Researcher: The target is dihydroneopterin aldolase from Pseudomonadota: MAGHIGTIKMGRSLCQLITFVNKYAQNKAMPSTTKTDIVFIRDLIIEMSAGIYDHEKASNQRIIINITLDVECNAGKTISTINDVVSYEDITNTARQISLAKHYDLLEELAELLASACLENQRVHQVQIRIEKPDIITDVRTVGIEITRP

The starting nanobody, numbered sequentially rather than by an antibody scheme, is: QVQLVESGGGLVQAGGSLRLSCAASGATLGLISMTWFRQAPGKEREFVAAVRMRRGDTTYLPSVKGRFTISRDNAKNTVYLQMSSLKPEDTAVYYCGGAFGKGARSEDDVVYWGQGTQVTVSS

In silico complex, binder last:
């Protein structure tokens, strides 16, 4: 279902719903994992250097980054320390560091680096990275790329 | 940002050993790999060894494999290069580098560089 939804009528936990979907996905050869929670960063705004055009190399532009992590599920486990969870603060700080460290000709390069950084934590099973240039094309709300890794 | 400080260089006789250190400070969370490069006089900078900081994977220049060992101490944000069986051709300035990606085998992958430390191997 590509549309937005957000309507799950049954009140089941997210881990139980992912387990159900993953069982179905195995019958349909889908690559979804089982028993994951979602950690996310929505609309991280960074003024950074990106793009191949001369005006893009001459000045920063507003870039919007969205990160969604499928992480090892904590259902039924005792959560007692910060080390028991995937830190969205750490992910956010890392994303800023990587984005601001250099010029990126291609958003794909930035996206790959962000995904690799997120996947260094073995509790992260999958990551989706979306990167947008909302100001680059007149009369378009936004353009960008979105990747899922692995 | 990130500062990388090398130490441990010096003069050593052929067949001897040295241990280089590279201490990283600042915003180190995004450094996936730490690497050593070296540059001999009149030559281009060449890859020597790399370590993946969280997972521990290592990669070596073939001519140093078996003689050099890269390791890390994540509590100190420090990477070491233990050099053994040193040869005069190992004489170079050794540079520590930090990279965001797994593949820190090319200069272009390195985002942060140290100042370098001289290693001189006398015959």
């Amino acid at each position: 279902m590509a549309g937005h939804i957000g309507t799950i009528k049954m009140g089941r936990s997210l881990c139980q719903l992912i387990t159900f979907v993953n069982k179905y996905a195995q019958n349909k050869a889908m690559p979804s994992t089982t028993k994951t929670d979602i950690v996310f960063i929505r609309d991280l705004i960074i003024e950074m250097s990106a793009g191949i055009y001369d005006h893009e190399k001459a000045s920063n532009q507003r870039i919007i980054i969205n990160i969604t992590l499928d992480v090892e599920c904590n259902a039924g486990k005792t959560i007692s320390t910060i080390n028991d969870v995937v830190s969205y603060e750490d992910i956010t700080n890392t994303a800023r560091q990587i984005s601001l460290a250099k010029h990126y000709d291609l958003l794909e390069e930035l996206a790959e680096l962000l995904a690799s950084a997120c996947l260094e934590n073995q509790r992260v099973h999958q990551v989706q990275i979306r990167i947008e240039k909302p100001d680059i094309i007149t009369d378009v709300r936004t353009v960008g790329i979105e990747i899922t890794r692995p | 940002q990130v500062q990388l400080v090398e130490s441990g260089g010096g003069l050593v006789q052929a067949g001897g050993s040295l241990r280089l250190s590279c201490a990283a400070s600042g915003a180190t969370l995004g450094l996936i790999s730490m690497t050593w490069f070296r540059q001999a006089p009149g030559k281009e900078r060449e890859f020597v060894a790399a370590v993946r900081m969280r997972r521990g994977d290592t990669t070596y220049l073939p001519s140093v494999k078996g003689r050099f060992t890269i390791s890390r101490d994540n509590a100190k944000n420090t990477v070491y290069l233990q050099m053994s069986s040193l040869k005069p051709e190992d004489t170079a300035v050794y540079y520590c580098g930090g990279a965001f990606g797994k593949g820190a085998r090319s200069e272009d992958d390195v985002v942060y560089w140290g100042q370098g430390t001289q290693v001189t191997v006398s015959s």

Modeller: Every structure and every verdict on binding here is computed, not measured.

Researcher: What happens with R55T in the binder's CDR2 and F100M in its CDR3?

Modeller: The pair is predicted to weaken binding greatly. In the starting design, Arg55 hydrogen-bonds to the backbone of target Leu119 and rests against Gln122, while Phe100 lies on the target's Gln97, Ile98, Ala101 and Leu113. With a short threonine and a flexible methionine, the model cannot place the binder reliably. Either swap could be responsible, and the starting design remains the incumbent.

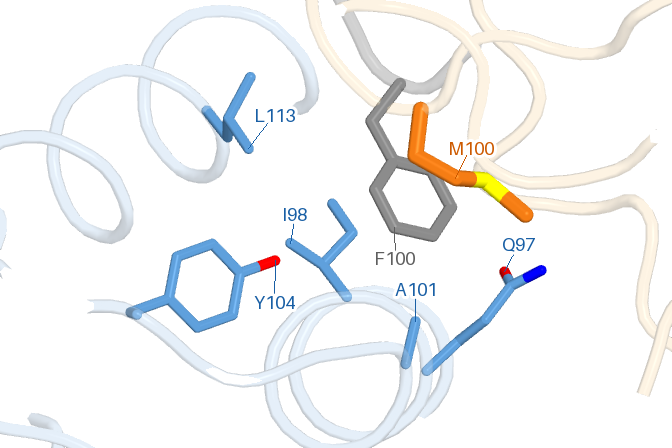
F100M, with the variant laid onto the earlier pose, shows the old side chain in gray, the new in orange, and target Gln97, Ile98, Ala101 and Leu113 in blue. Only one of the repeated predictions is pictured each time, with dashes for its possible hydrogen bonds; the description keeps to bonds found in a majority of the models.

Researcher: What about G30A, in CDR1?

Modeller: The modelled interface improves, and this variant becomes the incumbent. Glycine offers a backbone hydrogen bond to target Gln97, whereas alanine nestles against both Gln97 and Ile98, so its methyl group probably fills a small space beside that helix. Binder Tyr112 also gains a hydrogen bond to Gln97, while Phe100 loses touch with that residue.

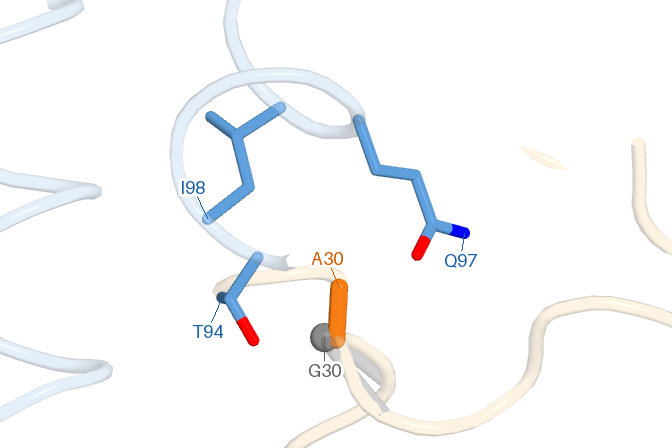
G30A is shown beside target Thr94, Gln97 and Ile98.

Researcher: How does R52F, in CDR2, fare?

Modeller: It is far less likely to bind, by the model. Arg52 forms a salt bridge with target Glu120, and with phenylalanine there is no trustworthy pose. A nonpolar ring offers a carboxylate neither charge nor a hydrogen bond, which plausibly explains the loss.

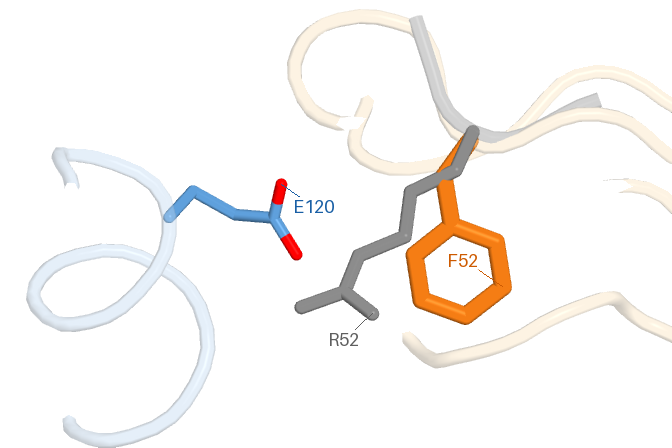
R52F is shown with target Glu120.

Researcher: And R54A with R55S, in the same loop?

Modeller: Together they are predicted to be very harmful. Arg54 hydrogen-bonds to the backbone of target Asn83 and leans on Glu120, which alanine only grazes. Arg55 bonds to the backbone of target Leu119 and Glu120, while serine finds no lasting partner. Both replacements seem too short to reach, though their effects cannot be separated.

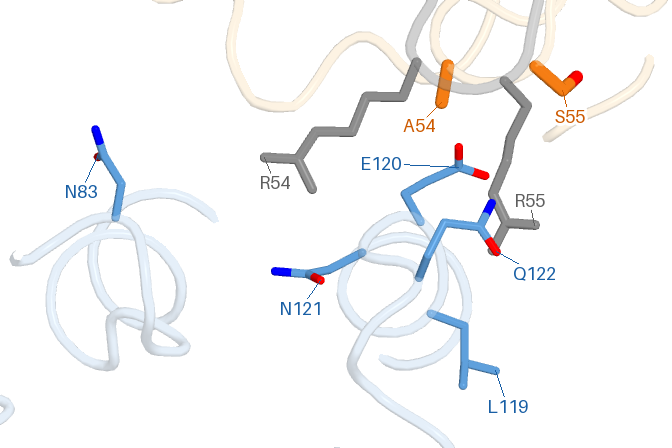
R54A and R55S appear with target Asn83, Leu119, Glu120 and Gln122.

Researcher: What comes of R54K with F100L?

Modeller: This is predicted to strengthen binding greatly, and both swaps enter the incumbent. Lys54 gives up the bond to target Asn83 but stays against Glu120, keeping a positive charge near it. The binder's Leu100 retains target Ala101 and Leu113 and trades Ile98 for the target's Lys102. CDR1 contacts shift too, with binder Leu29 leaving target Asp90 for Asn93 and Thr94. The binder may sit more comfortably overall, but neither swap can take the credit alone.

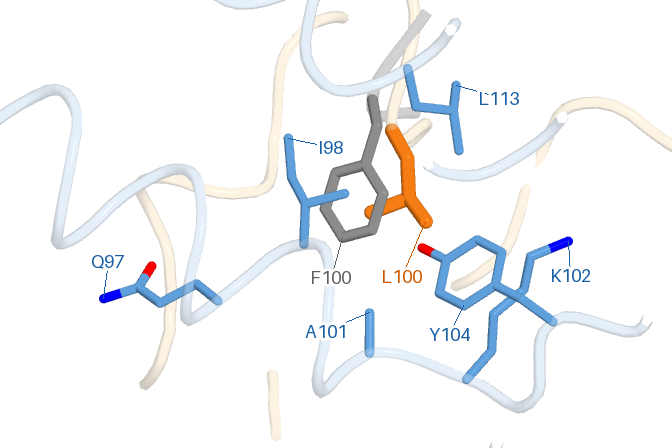
F100L is shown among target Ile98, Ala101, Lys102 and Leu113.

Researcher: Suppose CDR1 takes L29F and I32V.

Modeller: The modelled interface deteriorates sharply. Phe29 keeps target Asn93 and Thr94 and reaches Asp90, but loses leucine's packing and backbone hydrogen bond with Gln97. Val32 meets target Ala117 and Glu120, as isoleucine does. Farther off, binder Leu100 abandons target Ala101, Lys102 and Leu113 for Ile98, suggesting that these changes also disturb how CDR3 sits.

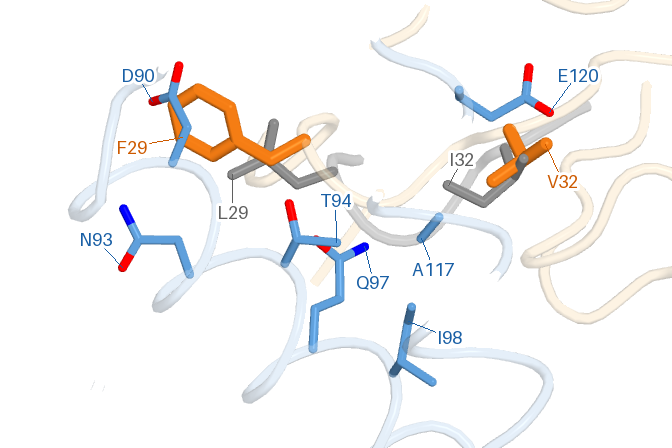
L29F and I32V appear with target Asp90, Asn93, Thr94, Gln97, Ala117 and Glu120.

Researcher: What about L29M together with K102P, in the binder's CDR3?

Modeller: The pair is predicted to be helpful and is carried forward. Met29 preserves the packing and backbone bond with target Gln97, keeps Asn93, and exchanges Thr94 for Asp90. The binder's Lys102 only skims target Ser116 and Glu120, whereas proline settles against Ser116. An unbranched methionine may follow the helix well, and proline may steady the loop, but their shares are unknown.

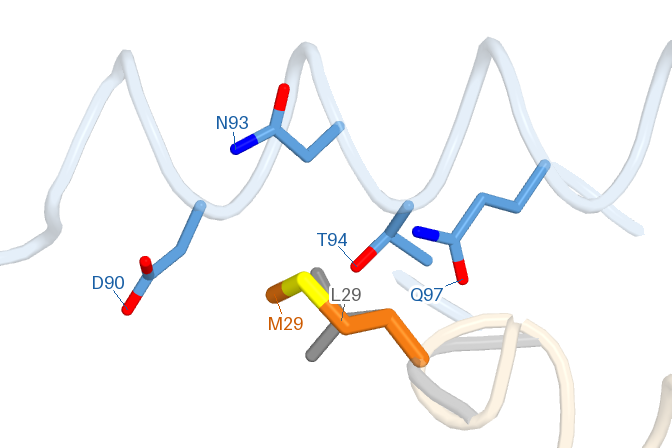
L29M is shown beside target Asp90, Asn93, Thr94 and Gln97.

Researcher: How do L100F and G101P in CDR3 compare with that incumbent?

Modeller: They make it less likely to bind, by the model. Phe100 returns to target Ile98 at the expense of Lys102, and Pro101 presses on target Leu113, which glycine hardly reaches. Binder Met29, however, loses target Asn93 and its backbone bond to Gln97. New bonds to Gln97 from binder Ala27 and Tyr112 apparently do not compensate.

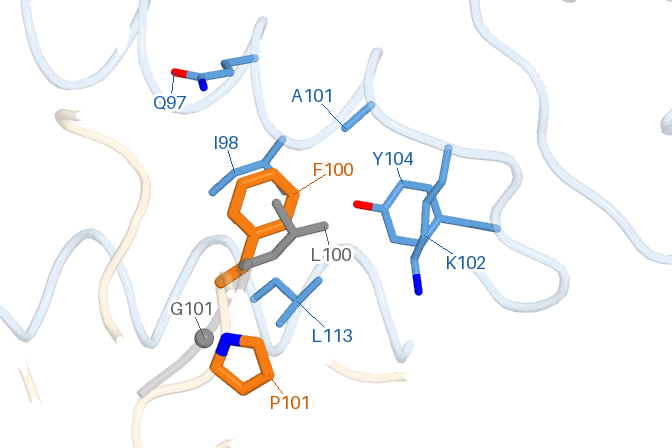
L100F and G101P appear with target Ile98, Ala101, Lys102 and Leu113.

Researcher: And M29A with K54G?

Modeller: These are predicted to weaken binding substantially. Ala29 keeps the backbone bond to target Gln97 but lacks methionine's packing along Asp90, Asn93 and Gln97. Gly54 scarcely meets target Glu120, and binder Ile32 loses target Ile98. Trimming both long side chains probably removes too much contact surface.

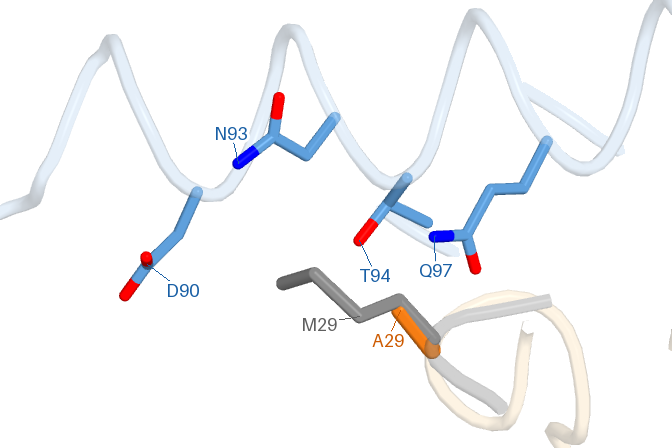
M29A is shown with target Asp90, Asn93, Thr94 and Gln97.

Researcher: What do R55N and G101W do?

Modeller: They are predicted to be severely harmful. No dependable pose emerges, so the new contacts are unknown. Asparagine may be too short to replace arginine's bond to the backbone of target Leu119, and tryptophan may not fit where glycine sits near target Leu113.

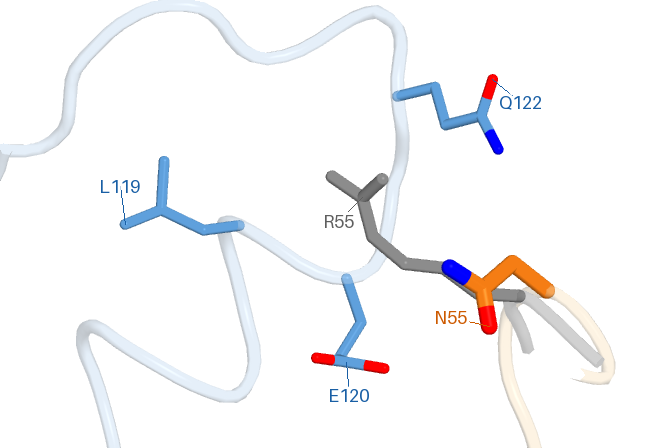
R55N, with the variant laid onto the earlier pose, appears near target Leu119, Glu120 and Gln122.

Researcher: What about M29Y alone?

Modeller: The modelled interface deteriorates greatly. Tyrosine keeps only target Asn93, losing Asp90 and Gln97 along with the backbone bond, and binder Ile32 comes away from target Ile98. The Phe29 variant also lacks that bond, so a rigid ring here probably holds CDR1 in a less suitable position.

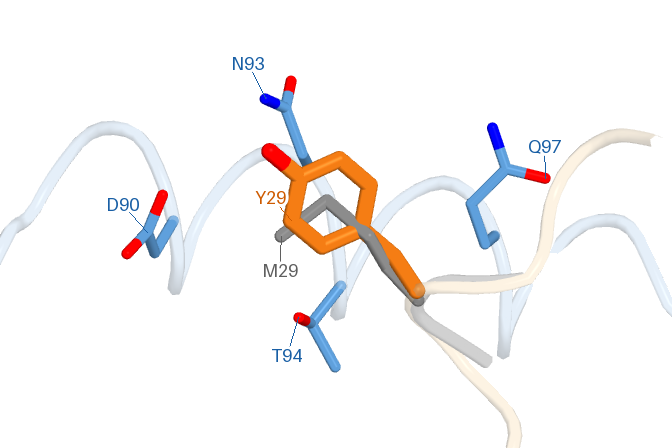
M29Y is shown beside target Asp90, Asn93, Thr94 and Gln97.

Researcher: How does A27R, nearby in CDR1, turn out?

Modeller: The variant is much less likely to bind, by the model. Arginine touches target Gln97 just as alanine does, but other pairings lapse: binder Met29 stops packing against Gln97, Ile32 against target Ile98, and Arg55 against target Glu120. The added bulk may shift the whole binder.

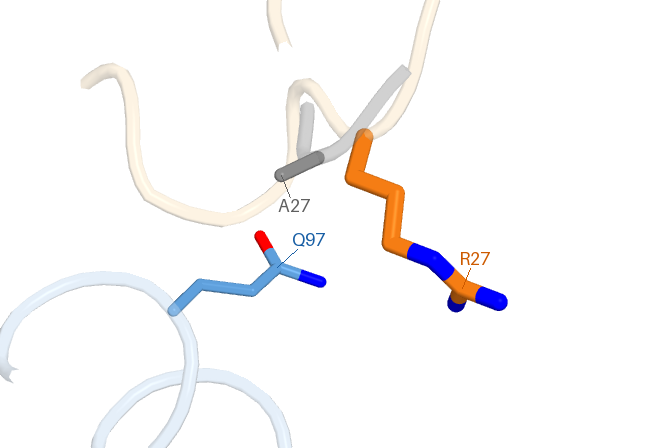
A27R is shown with target Gln97.

Researcher: And R52N?

Modeller: That swap is predicted to weaken binding. The salt bridge to target Glu120 becomes a neutral hydrogen bond. Binder Arg55 takes up a salt bridge with that glutamate, and Pro102 gains contact with it as Ile32 loses it. This partial compensation may be why asparagine costs less than phenylalanine.

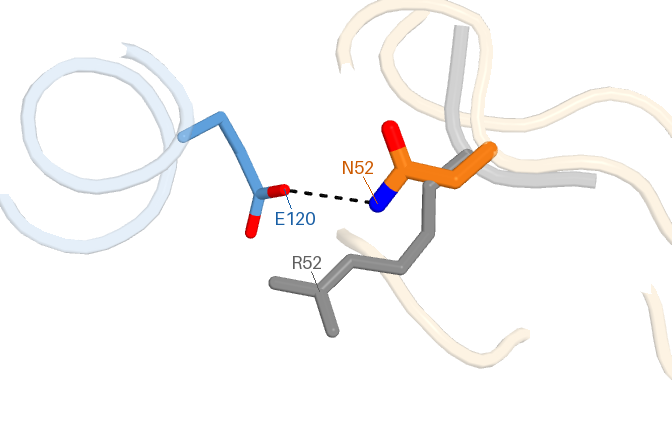
R52N appears beside target Glu120.

Researcher: What about T28S and I32V in CDR1?

Modeller: The modelled interface deteriorates. Threonine and serine alike only brush target Gln97. Valine keeps target Ala117 and Glu120 but, being a carbon shorter than isoleucine, misses Ile98. That is the likelier cause, although the variant does not isolate it.

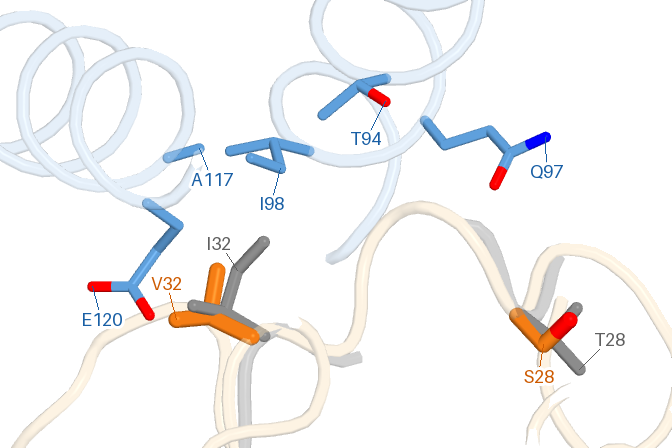
T28S and I32V appear with target Gln97, Ile98, Ala117 and Glu120.

Researcher: What does R52Y give?

Modeller: It is predicted to be very harmful. Tyrosine cannot form arginine's salt bridge with target Glu120, and the binder's placement becomes uncertain. Its hydroxyl could donate a hydrogen bond, yet it fares like phenylalanine, suggesting that an uncharged ring suits this site poorly.

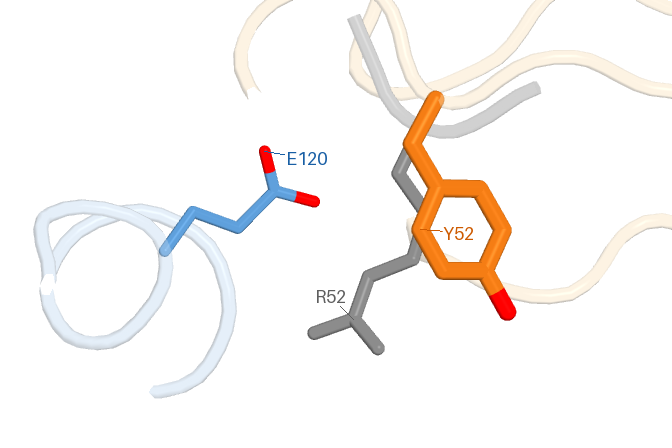
R52Y is shown next to target Glu120.

Researcher: And M29P with K54S?

Modeller: Binding is predicted to weaken sharply. Proline has no backbone NH and restricts the loop, and here it loses the bond to target Gln97, making only faint contact with that residue and Thr94. Ser54 does hydrogen-bond to target Glu120, but binder Arg55 no longer rests there, and Ala30 and Ile32 both lose target Ile98. A distorted CDR1 may contribute.

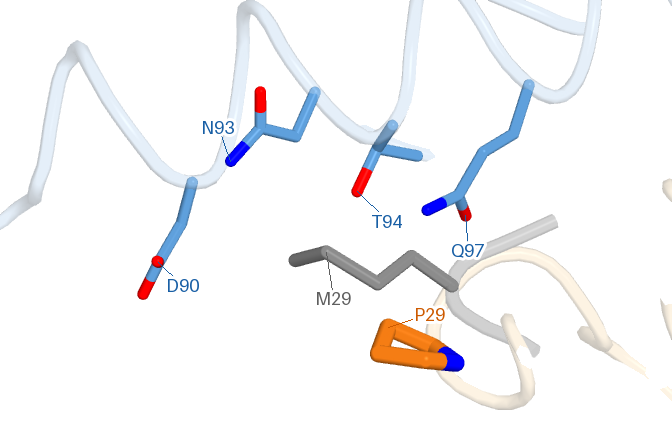
M29P appears with target Asp90, Asn93, Thr94 and Gln97.

Researcher: What happens with R55K and L100G?

Modeller: The variant is far less likely to bind, by the model, and has no convincing pose. Lysine keeps the charge but may not reproduce arginine's bond to the backbone of target Leu119. Glycine removes the side chain that covers target Ala101, Lys102 and Leu113. Either loss could matter.

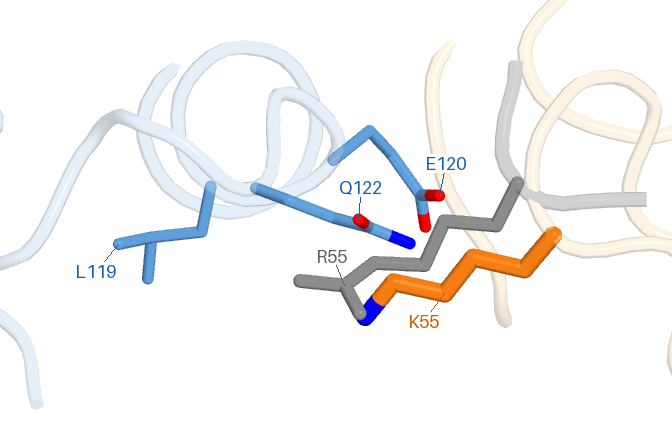
R55K is shown near target Leu119, Glu120 and Gln122.

Researcher: Which design comes out best overall?

Modeller: The incumbent carrying L29M, G30A, R54K, F100L and K102P, which is predicted to bind far better than the start: QVQLVESGGGLVQAGGSLRLSCAASGATMALISMTWFRQAPGKEREFVAAVRMKRGDTTYLPSVKGRFTISRDNAKNTVYLQMSSLKPEDTAVYYCGGALGPGARSEDDVVYWGQGTQVTVSS

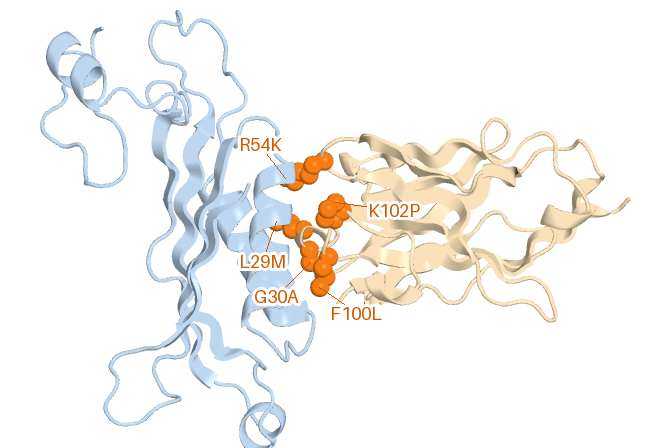
The final complex shows the target in pale blue and the binder in pale orange, with side chains that differ from the start as orange spheres.

Researcher: So what does this target want from a binder?

Modeller: Around target Glu120, the predictions favor long, positive side chains in CDR2: Arg52 for the salt bridge, Lys54 alongside, and Arg55 reaching the backbone of target Leu119. The evidence is cleanest for Arg52, where single swaps isolate the effect.

Along the target helix from Asp90 to Ile98, they favor a closely fitted CDR1, with small alanines at 27 and 30, a flexible methionine at 29 whose backbone bonds to target Gln97, and isoleucine at 32 spanning target Ile98 and Ala117. In CDR3, they favor leucine at 100 over target Ala101, Lys102 and Leu113, and proline at 102 against target Ser116, though both preferences rest on paired swaps.

They argue against aromatic rings at binder positions 29 and 52, losing the charge at 52, and arginine at 27. With less certainty, since those swaps come in pairs, they also discourage shortening the side chains at 29, 32, 54, 55 and 100, or replacing Gly101 with proline or tryptophan.